Client: The target is a PqqD family protein from Thomasclavelia. Its site mixes hydrophobic side chains with charged ones and exposed backbone. How can a minibinder cover the greasy parts while satisfying the polar groups?

Target: MKISNEYIIRDIAGEYIIVPVGQVALDFQGLITVNEIGVYIWELLQKKEITFDNLLAAILNEYDVSQTVAKQDLIDFLNQLIKRKILLDNGKIVEELMDEKKV

Starting binder: NKLLELLEKAKEFYKSKNYKEFIEIFLDFIEEALKLMKNEKSLSASEVYEIVKEFFENTPNDEAVEKFKKFVFKLIKELIKLKKKKKSQ

Folding the sequences together gives this model.
Amino acid sequence: MKISNEYIIRDIAGEYIIVPVGQVALDFQGLITVNEIGVYIWELLQKKEITFDNLLAAILNEYDVSQTVAKQDLIDFLNQLIKRKILLDNGKIVEELMDEKKV
Amino acid sequence: NKLLELLEKAKEFYKSKNYKEFIEIFLDFIEEALKLMKNEKSLSASEVYEIVKEFFENTPNDEAVEKFKKFVFKLIKELIKLKKKKKSQ
């Protein structure tokens, strides 16, 4: 999984926001605000293709949170990205939402 | 005047159709405008909207420009609204 290059994250006045910078800007549906863990996830997804399991493992190593909470928060964040067509899998837009039983 | 410098840079990127760089510079403009509105109170939200409106009135108008203009104004509105939520107590 990887972030589309048509989006950036920006800190504006103490709020982290996802901003469309490509052709998708013409279909702008409002801001997505992102918390500190969401920024960490975004940066991992921006660097390189990463699996769900490796992404979850990185979160658990960096933050003092339970695996159950981290997994659900990760699924919820990735589903926000999927709904906005931000998330790619091997260069292809991910369209199917993630379910806890299937990851 | 930092706002005017940012708008002049944005104008160059807009003319060359460098829309990514334009959006990034316009985010810098909005951040400076928000600072002036909150900390120094030397700028109103209506003045920000008028500056941006005048910027677009001085550019060629077509269908792609109108869609991009709507994006910019919606972005400014959302960011001003977000800043005001922090002040509500």
């Amino acid at each position: 999984m990887k972030i589309s290059n048509e989006y950036i994250i920006r800190d504006i006045a103490g709020e982290y926001i996802i901003v469309p910078v490509g052709q998708v800007a013409l279909d702008f549906q409002g801001l997505i605000t992102v918390n500190e863990i969401g920024v960490y996830i975004w940066e991992l997804l921006q660097k390189k293709e990463i699996t769900f399991d490796n992404l979850l493992a990185a979160i658990l190593n960096e933050y003092d949170v339970s695996q159950t909470v981290a997994k659900q928060d990760l699924i919820d964040f990735l589903n926000q990205l999927i709904k906005r067509k931000i998330l790619l899998d091997n260069g292809k837009i991910v369209e199917e939402l993630m379910d806890e039983k299937k990851v | 005047n930092k706002l005017l410098e940012l708008l002049e840079k944005a104008k160059e990127f807009y003319k060359s159709k460098n829309y990514k760089e334009f959006i990034e510079i316009f985010l810098d403009f909005i951040e400076e405008a928000l600072k002036l509105m909150k900390n120094e109170k030397s700028l109103s939200a209506s003045e920000v909207y008028e500056i941006v409106k005048e910027f677009f009135e001085n550019t060629p108008n077509d269908e792609a420009v109108e869609k991009f203009k709507k994006f910019v104004f919606k972005l400014i509105k959302e960011l001003i609204k977000l800043k005001k939520k922090k002040k509500s107590q």

Consultant: The starting binder, our first template, meets the site with helices 2 and 4. All structures and binding changes here are computed predictions, not observations.

Client: The first step changes the binder's I to Y at position 23, F to Q at 71, L to R at 82 and K to M at 86. What happens?

Consultant: It comes out far behind in the prediction, with no reliable pose. The old residues touch target V21, F28 and E15, among others, but no single change can be blamed.

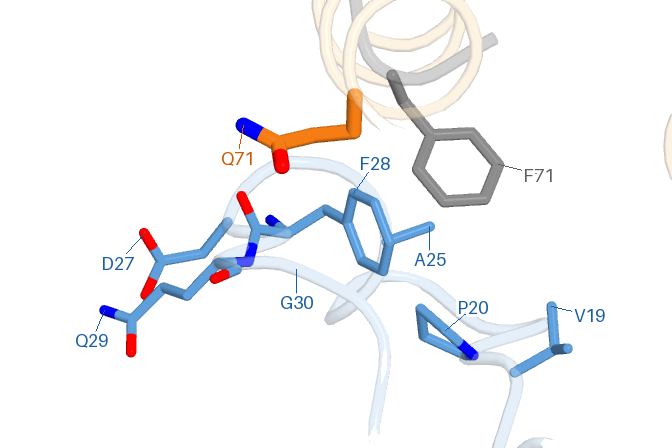
F to Q at 71, overlaid on the earlier pose near target P20, A25 and F28, with the old side chain gray, the new orange and the target blue. The close-ups each come from a single predicted structure, whose polar contacts are dashed; the text goes by what most predictions agree on, which may be fewer bonds.

Client: And K to R at 20, with L to M at 82?

Consultant: That is about level, so the template stays. R20 keeps target V21 and adds a hydrogen bond to target N5's backbone, while M82 keeps target E15 but loses T33.

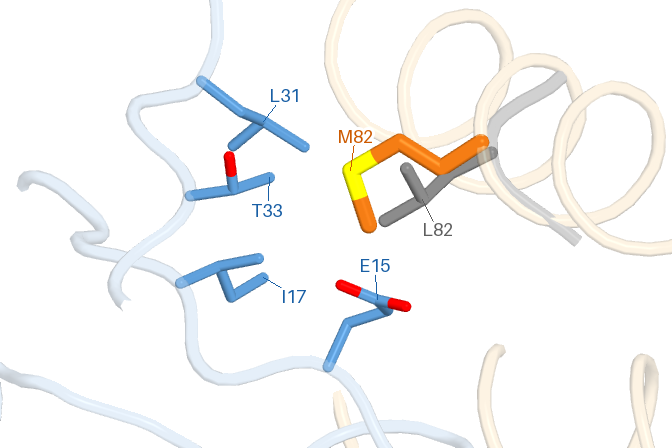
L to M at 82, near target E15 and T33.

Client: What about I to T at 23?

Consultant: The prediction is a tie, and isoleucine stays. The smaller, more polar threonine still rests against target V21.

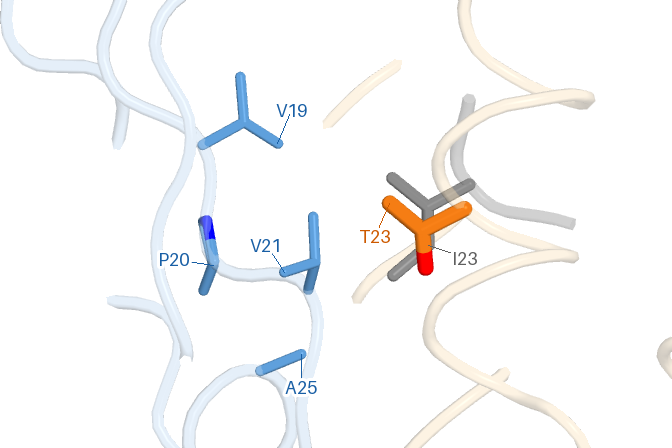
I to T at 23, near target V21.

Client: L to I at 27, F to L at 68, E to R at 78 and K to R at 86?

Consultant: This falls behind. L27 normally lies against target R10, I12 and V19, and E78 against target L31. The variant's placement is uncertain, leaving the cause open.

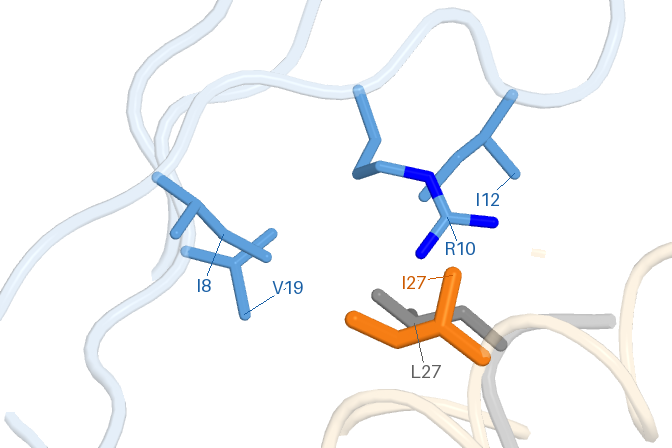
L to I at 27, near target R10, I12 and V19.

Client: E to V at 31, with L to N at 82?

Consultant: It comes out behind, without a dependable pose. Valine cannot keep E31's salt bridge to target R10, and asparagine offers less nonpolar surface to target E15 and T33. Either could matter.

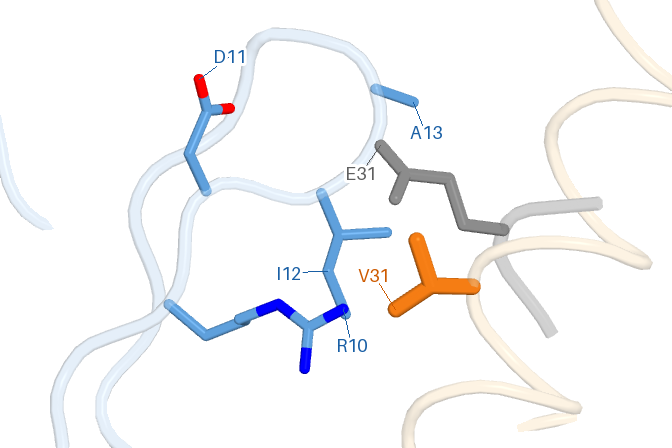
E to V at 31, overlaid on the earlier pose near target R10 and I12.

Client: K to D at 20, L to V at 27, K to E at 74 and E to D at 78?

Consultant: The prediction puts it far behind and cannot place it confidently. Residues touching target V21, V19, F28 and L31 all shorten, and two charges reverse, so packing or charge may be responsible.

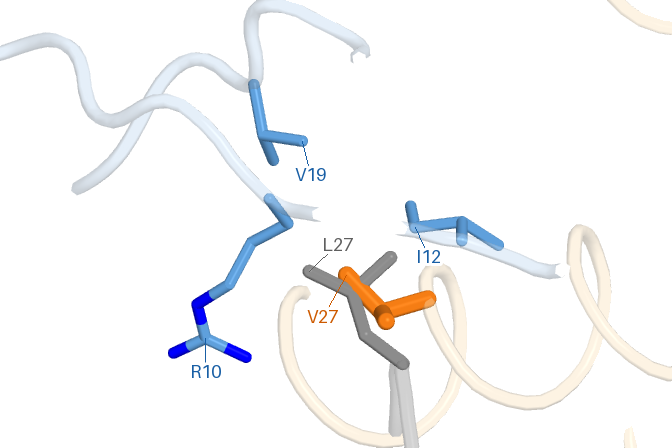
L to V at 27, near target R10, I12 and V19.

Client: K to H at 20, with A to D at 64?

Consultant: This comes out ahead and becomes the template. H20 touches target V21 as lysine does, and neither residue at 64 has a lasting target contact, so the contacts don't explain the gain.

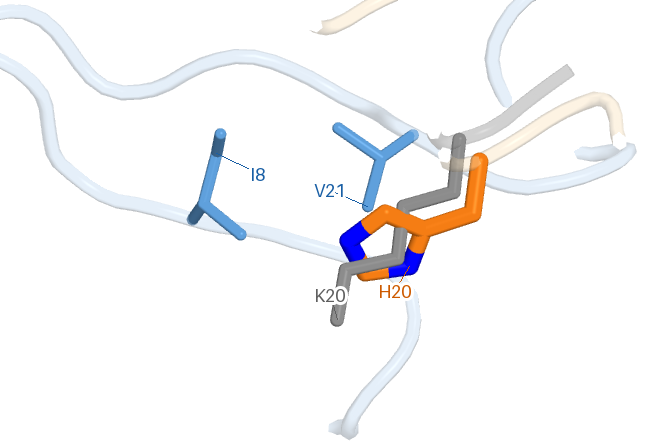
K to H at 20, near target I8 and V21.

Client: What does F to Q at 71 do alone?

Consultant: It lands far behind. The phenyl ring sits against target P20, A25 and F28. Glutamine touches target L26 and F28 and hydrogen-bonds to their backbones, but binder E31 loses its salt bridge and binder K67 its packing. The new bonds apparently cannot replace the ring's hydrophobic cover.

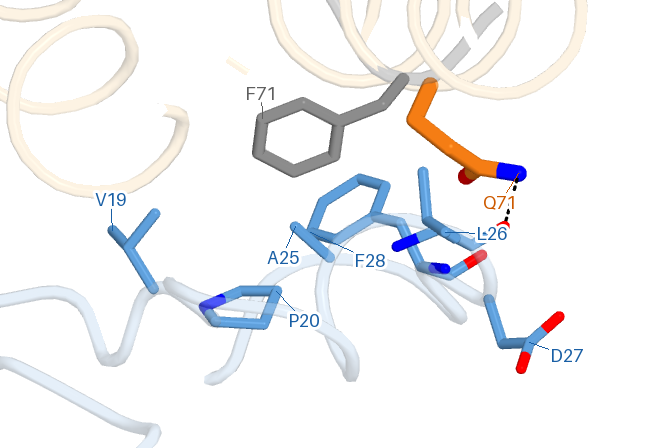
F to Q at 71, near target P20, A25, L26 and F28.

Client: E to D at 8, H to K at 20, I to D at 23 and D to A at 64?

Consultant: That trails by a wide margin, with no trustworthy pose. It undoes the adopted pair and puts a charge where isoleucine meets target V21; both may hurt.

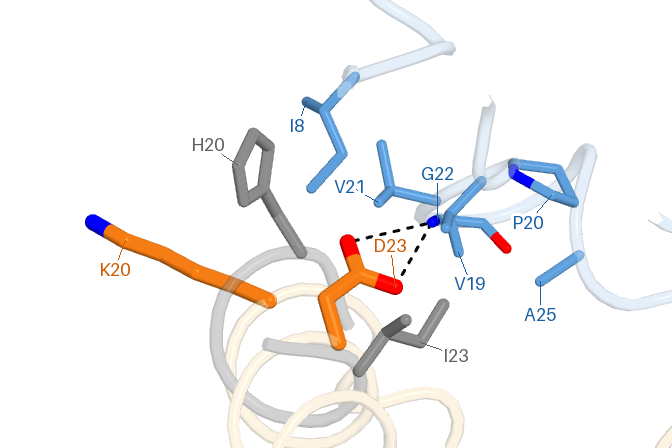
I to D at 23 and H to K at 20, near target V21 and G22.

Client: How about L to E at 27?

Consultant: It comes out far behind, and its position on the target is unclear. Holding a carboxylate against hydrophobic target I12 and V19 probably costs too much lost hydration, even with target R10 nearby.

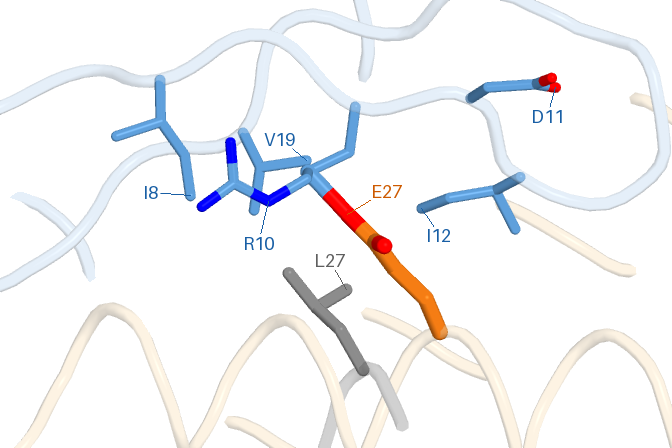
L to E at 27, near target R10, I12 and V19.

Client: And L to E at 27 with K to F at 74?

Consultant: Again the design is far behind, with no settled pose. K74 lies against target F28, but offering an aromatic partner there does not rescue the glutamate variant.

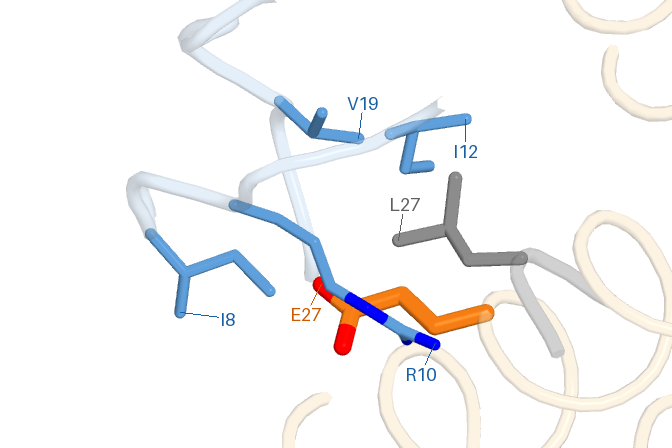
L to E at 27, overlaid on the earlier pose near target I12 and V19.

Client: L to T at 27, E to S at 31, K to F at 67 and L to Q at 75?

Consultant: The prediction leaves this far behind, its contacts uncertain. Making the leucines beside target V19 and L31 polar is a plausible cause, though not an isolated one.

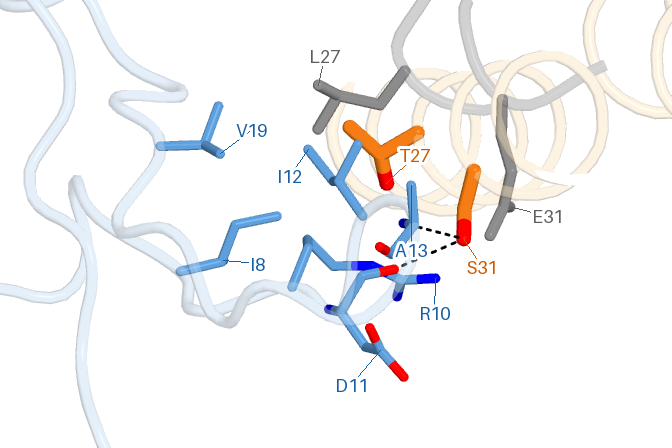
L to T at 27 and E to S at 31, near target R10, I12 and V19.

Client: What about I to L at 76?

Consultant: It moves ahead and is carried forward. Neither residue steadily touches the target, and binder K86 loses its packing against target E15, so contacts offer no explanation. Leucine may simply suit helix 4 better.

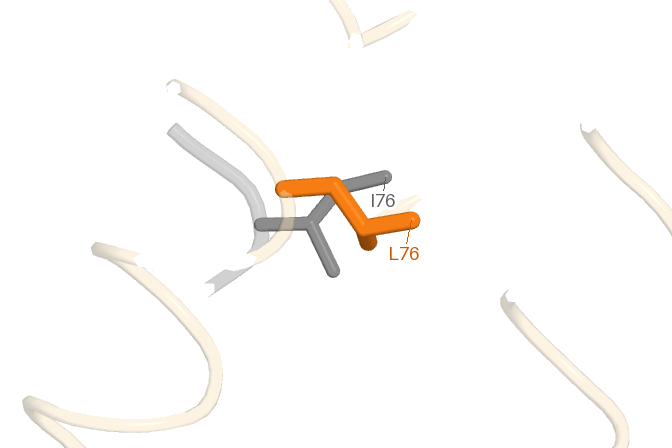
I to L at 76, with no target residue close enough to draw.

Client: How does I to T at 23 fare on this template?

Consultant: It is level again and is not kept. Either side chain reaches target V21.

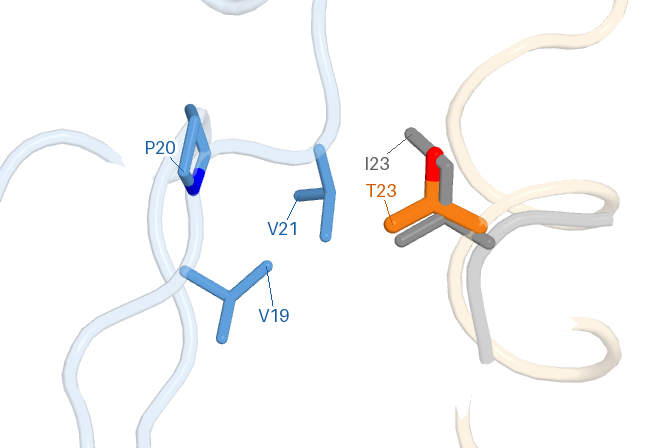
I to T at 23, near target V19, P20 and V21.

Client: L to N at 27, D to N at 28, L to M at 34 and E to Q at 78?

Consultant: This drops far behind and cannot be placed reliably. Position 27 turns polar beside target V19, and 28 loses the charge that pairs with target R10. Both are suspects.

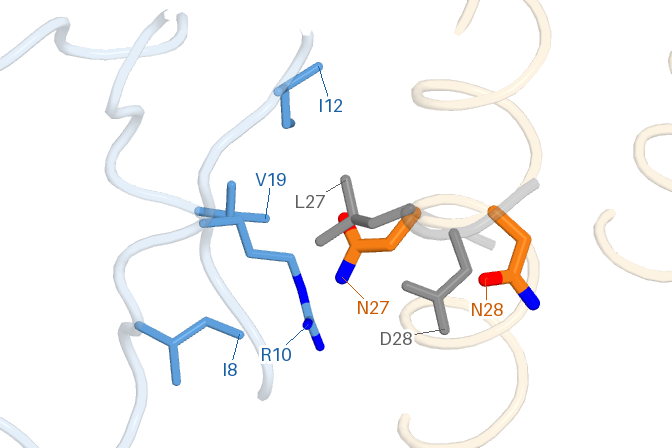
L to N at 27 and D to N at 28, near target R10 and V19.

Client: And E to S at 31 by itself?

Consultant: The two come out about even, so glutamate stays. In this template it leans on target I12, which serine only grazes, suggesting that contact is dispensable.

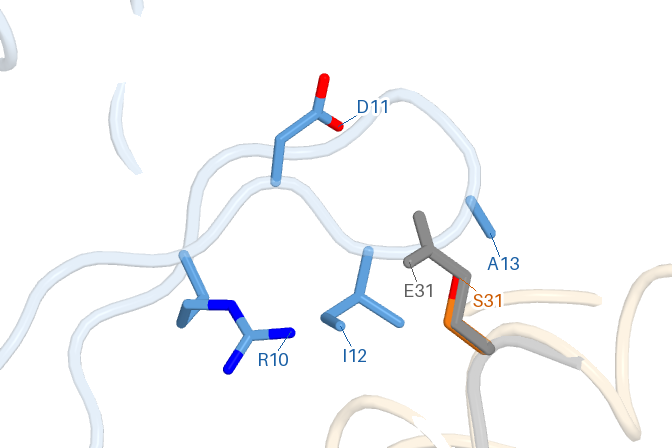
E to S at 31, near target R10 and I12.

Client: I to T at 23, K to L at 38, I to L at 51 and K to A at 87?

Consultant: The set comes out ahead, and all four enter the template. T23 keeps target V21 and adds packing and a backbone hydrogen bond with target G22. Binder Y19 gains target G22 and Q23, and binder L34 gains target A13. Meanwhile binder E24 lets go of target I8 and R10, and binder L79 of target I12. The other three changed residues make no steady target contact, yet threonine alone only ties, so the credit belongs to the combination.

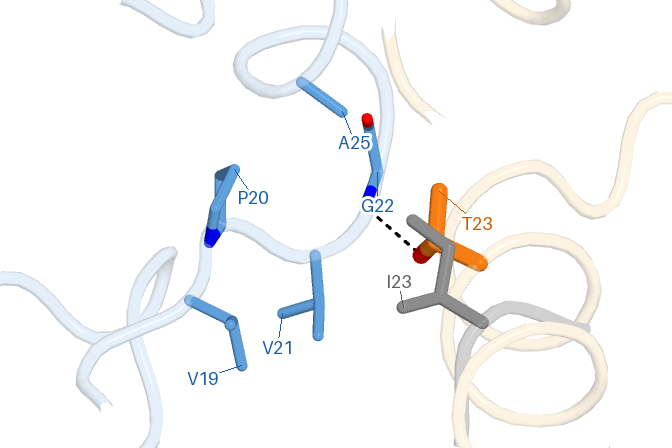
I to T at 23, near target V21 and G22.

Client: What about K to E at 67?

Consultant: It draws level and is not adopted. Both residues lie against target L26, presumably through their carbon stems, whatever the charge. New contacts from binder D64 and F68 around target Q23 bring no clear benefit.

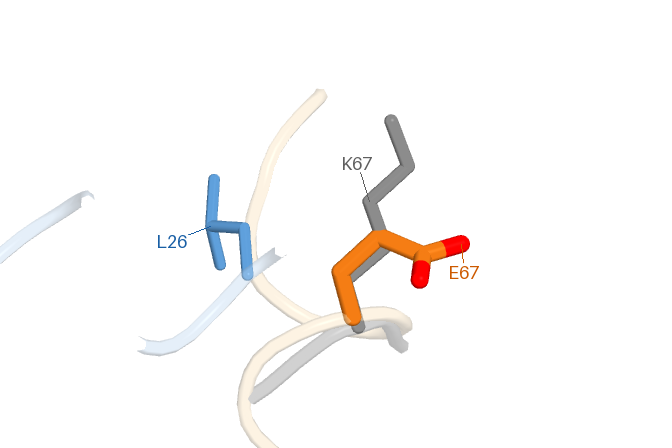
K to E at 67, near target L26.

Client: L to Y at 27, with L to V at 75?

Consultant: The pair comes out ahead in the prediction and becomes the template. Y27 keeps target V19, trades target R10 for I8 and P20, and hydrogen-bonds to that proline's backbone. V75 keeps target F28 and exchanges target V19 for L31, while binder T23 loses target V21. Tyrosine offers both a hydrophobic ring and a hydroxyl, and the smaller valine may make room for it, but neither change is tested alone.

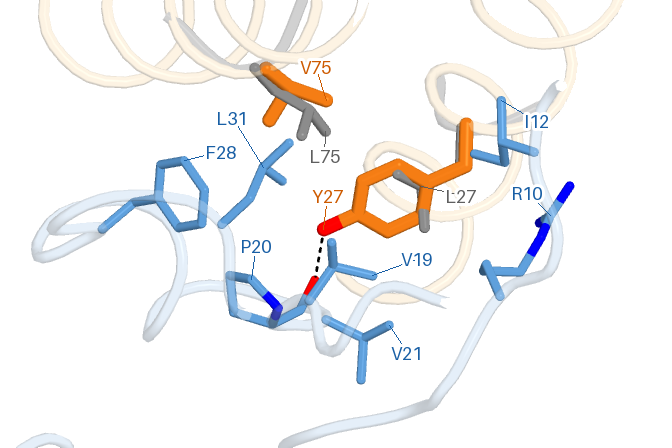
L to Y at 27 and L to V at 75, near target V19, P20, F28 and L31.

Client: Which design is best overall?

Consultant: That latest template, which is predicted to be far ahead of the start and has a confidently modelled interface: NKLLELLEKAKEFYKSKNYHEFTEIFYDFIEEALKLMLNEKSLSASEVYELVKEFFENTPNDEDVEKFKKFVFKVLKELIKLKKKKASQ

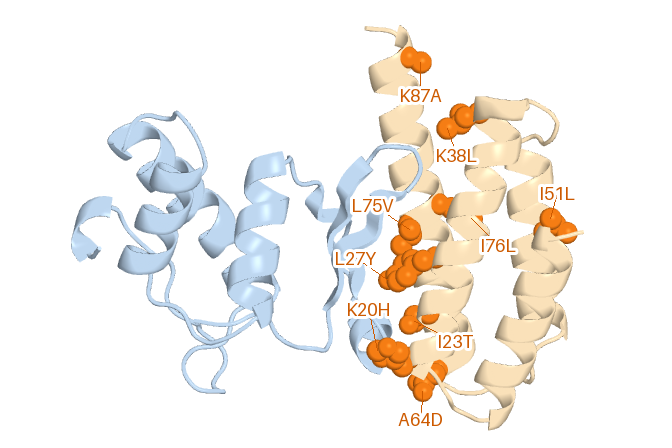
The final complex, with the target pale blue, the binder pale orange and side chains that differ from the start as orange spheres.

Client: So what does this target want from a binder?

Consultant: The predictions favor a hydrophobic center, most clearly at binder positions 71 and 27. F71 covers target P20, A25 and F28. Position 27 covers target V19 with leucine or, better, tyrosine accompanied by V75. Binder V75 and L79 extend the cover over target L31.

Around that center, the best model pairs binder D28 and E31 with target R10, and binder K83 and K86 with target E15, while binder T23 bonds to target backbone. No step shows these polar contacts to be individually essential, and binder positions 23, 31 and 67 each tolerate a substitution. Positions off the interface, such as binder 76, also deserve attention.

The predictions argue against glutamate at 27 and against giving up the ring at 71 for glutamine's hydrogen bonds. Small or polar residues such as valine, threonine and asparagine at 27 also look unfavorable, though they appear only alongside other changes.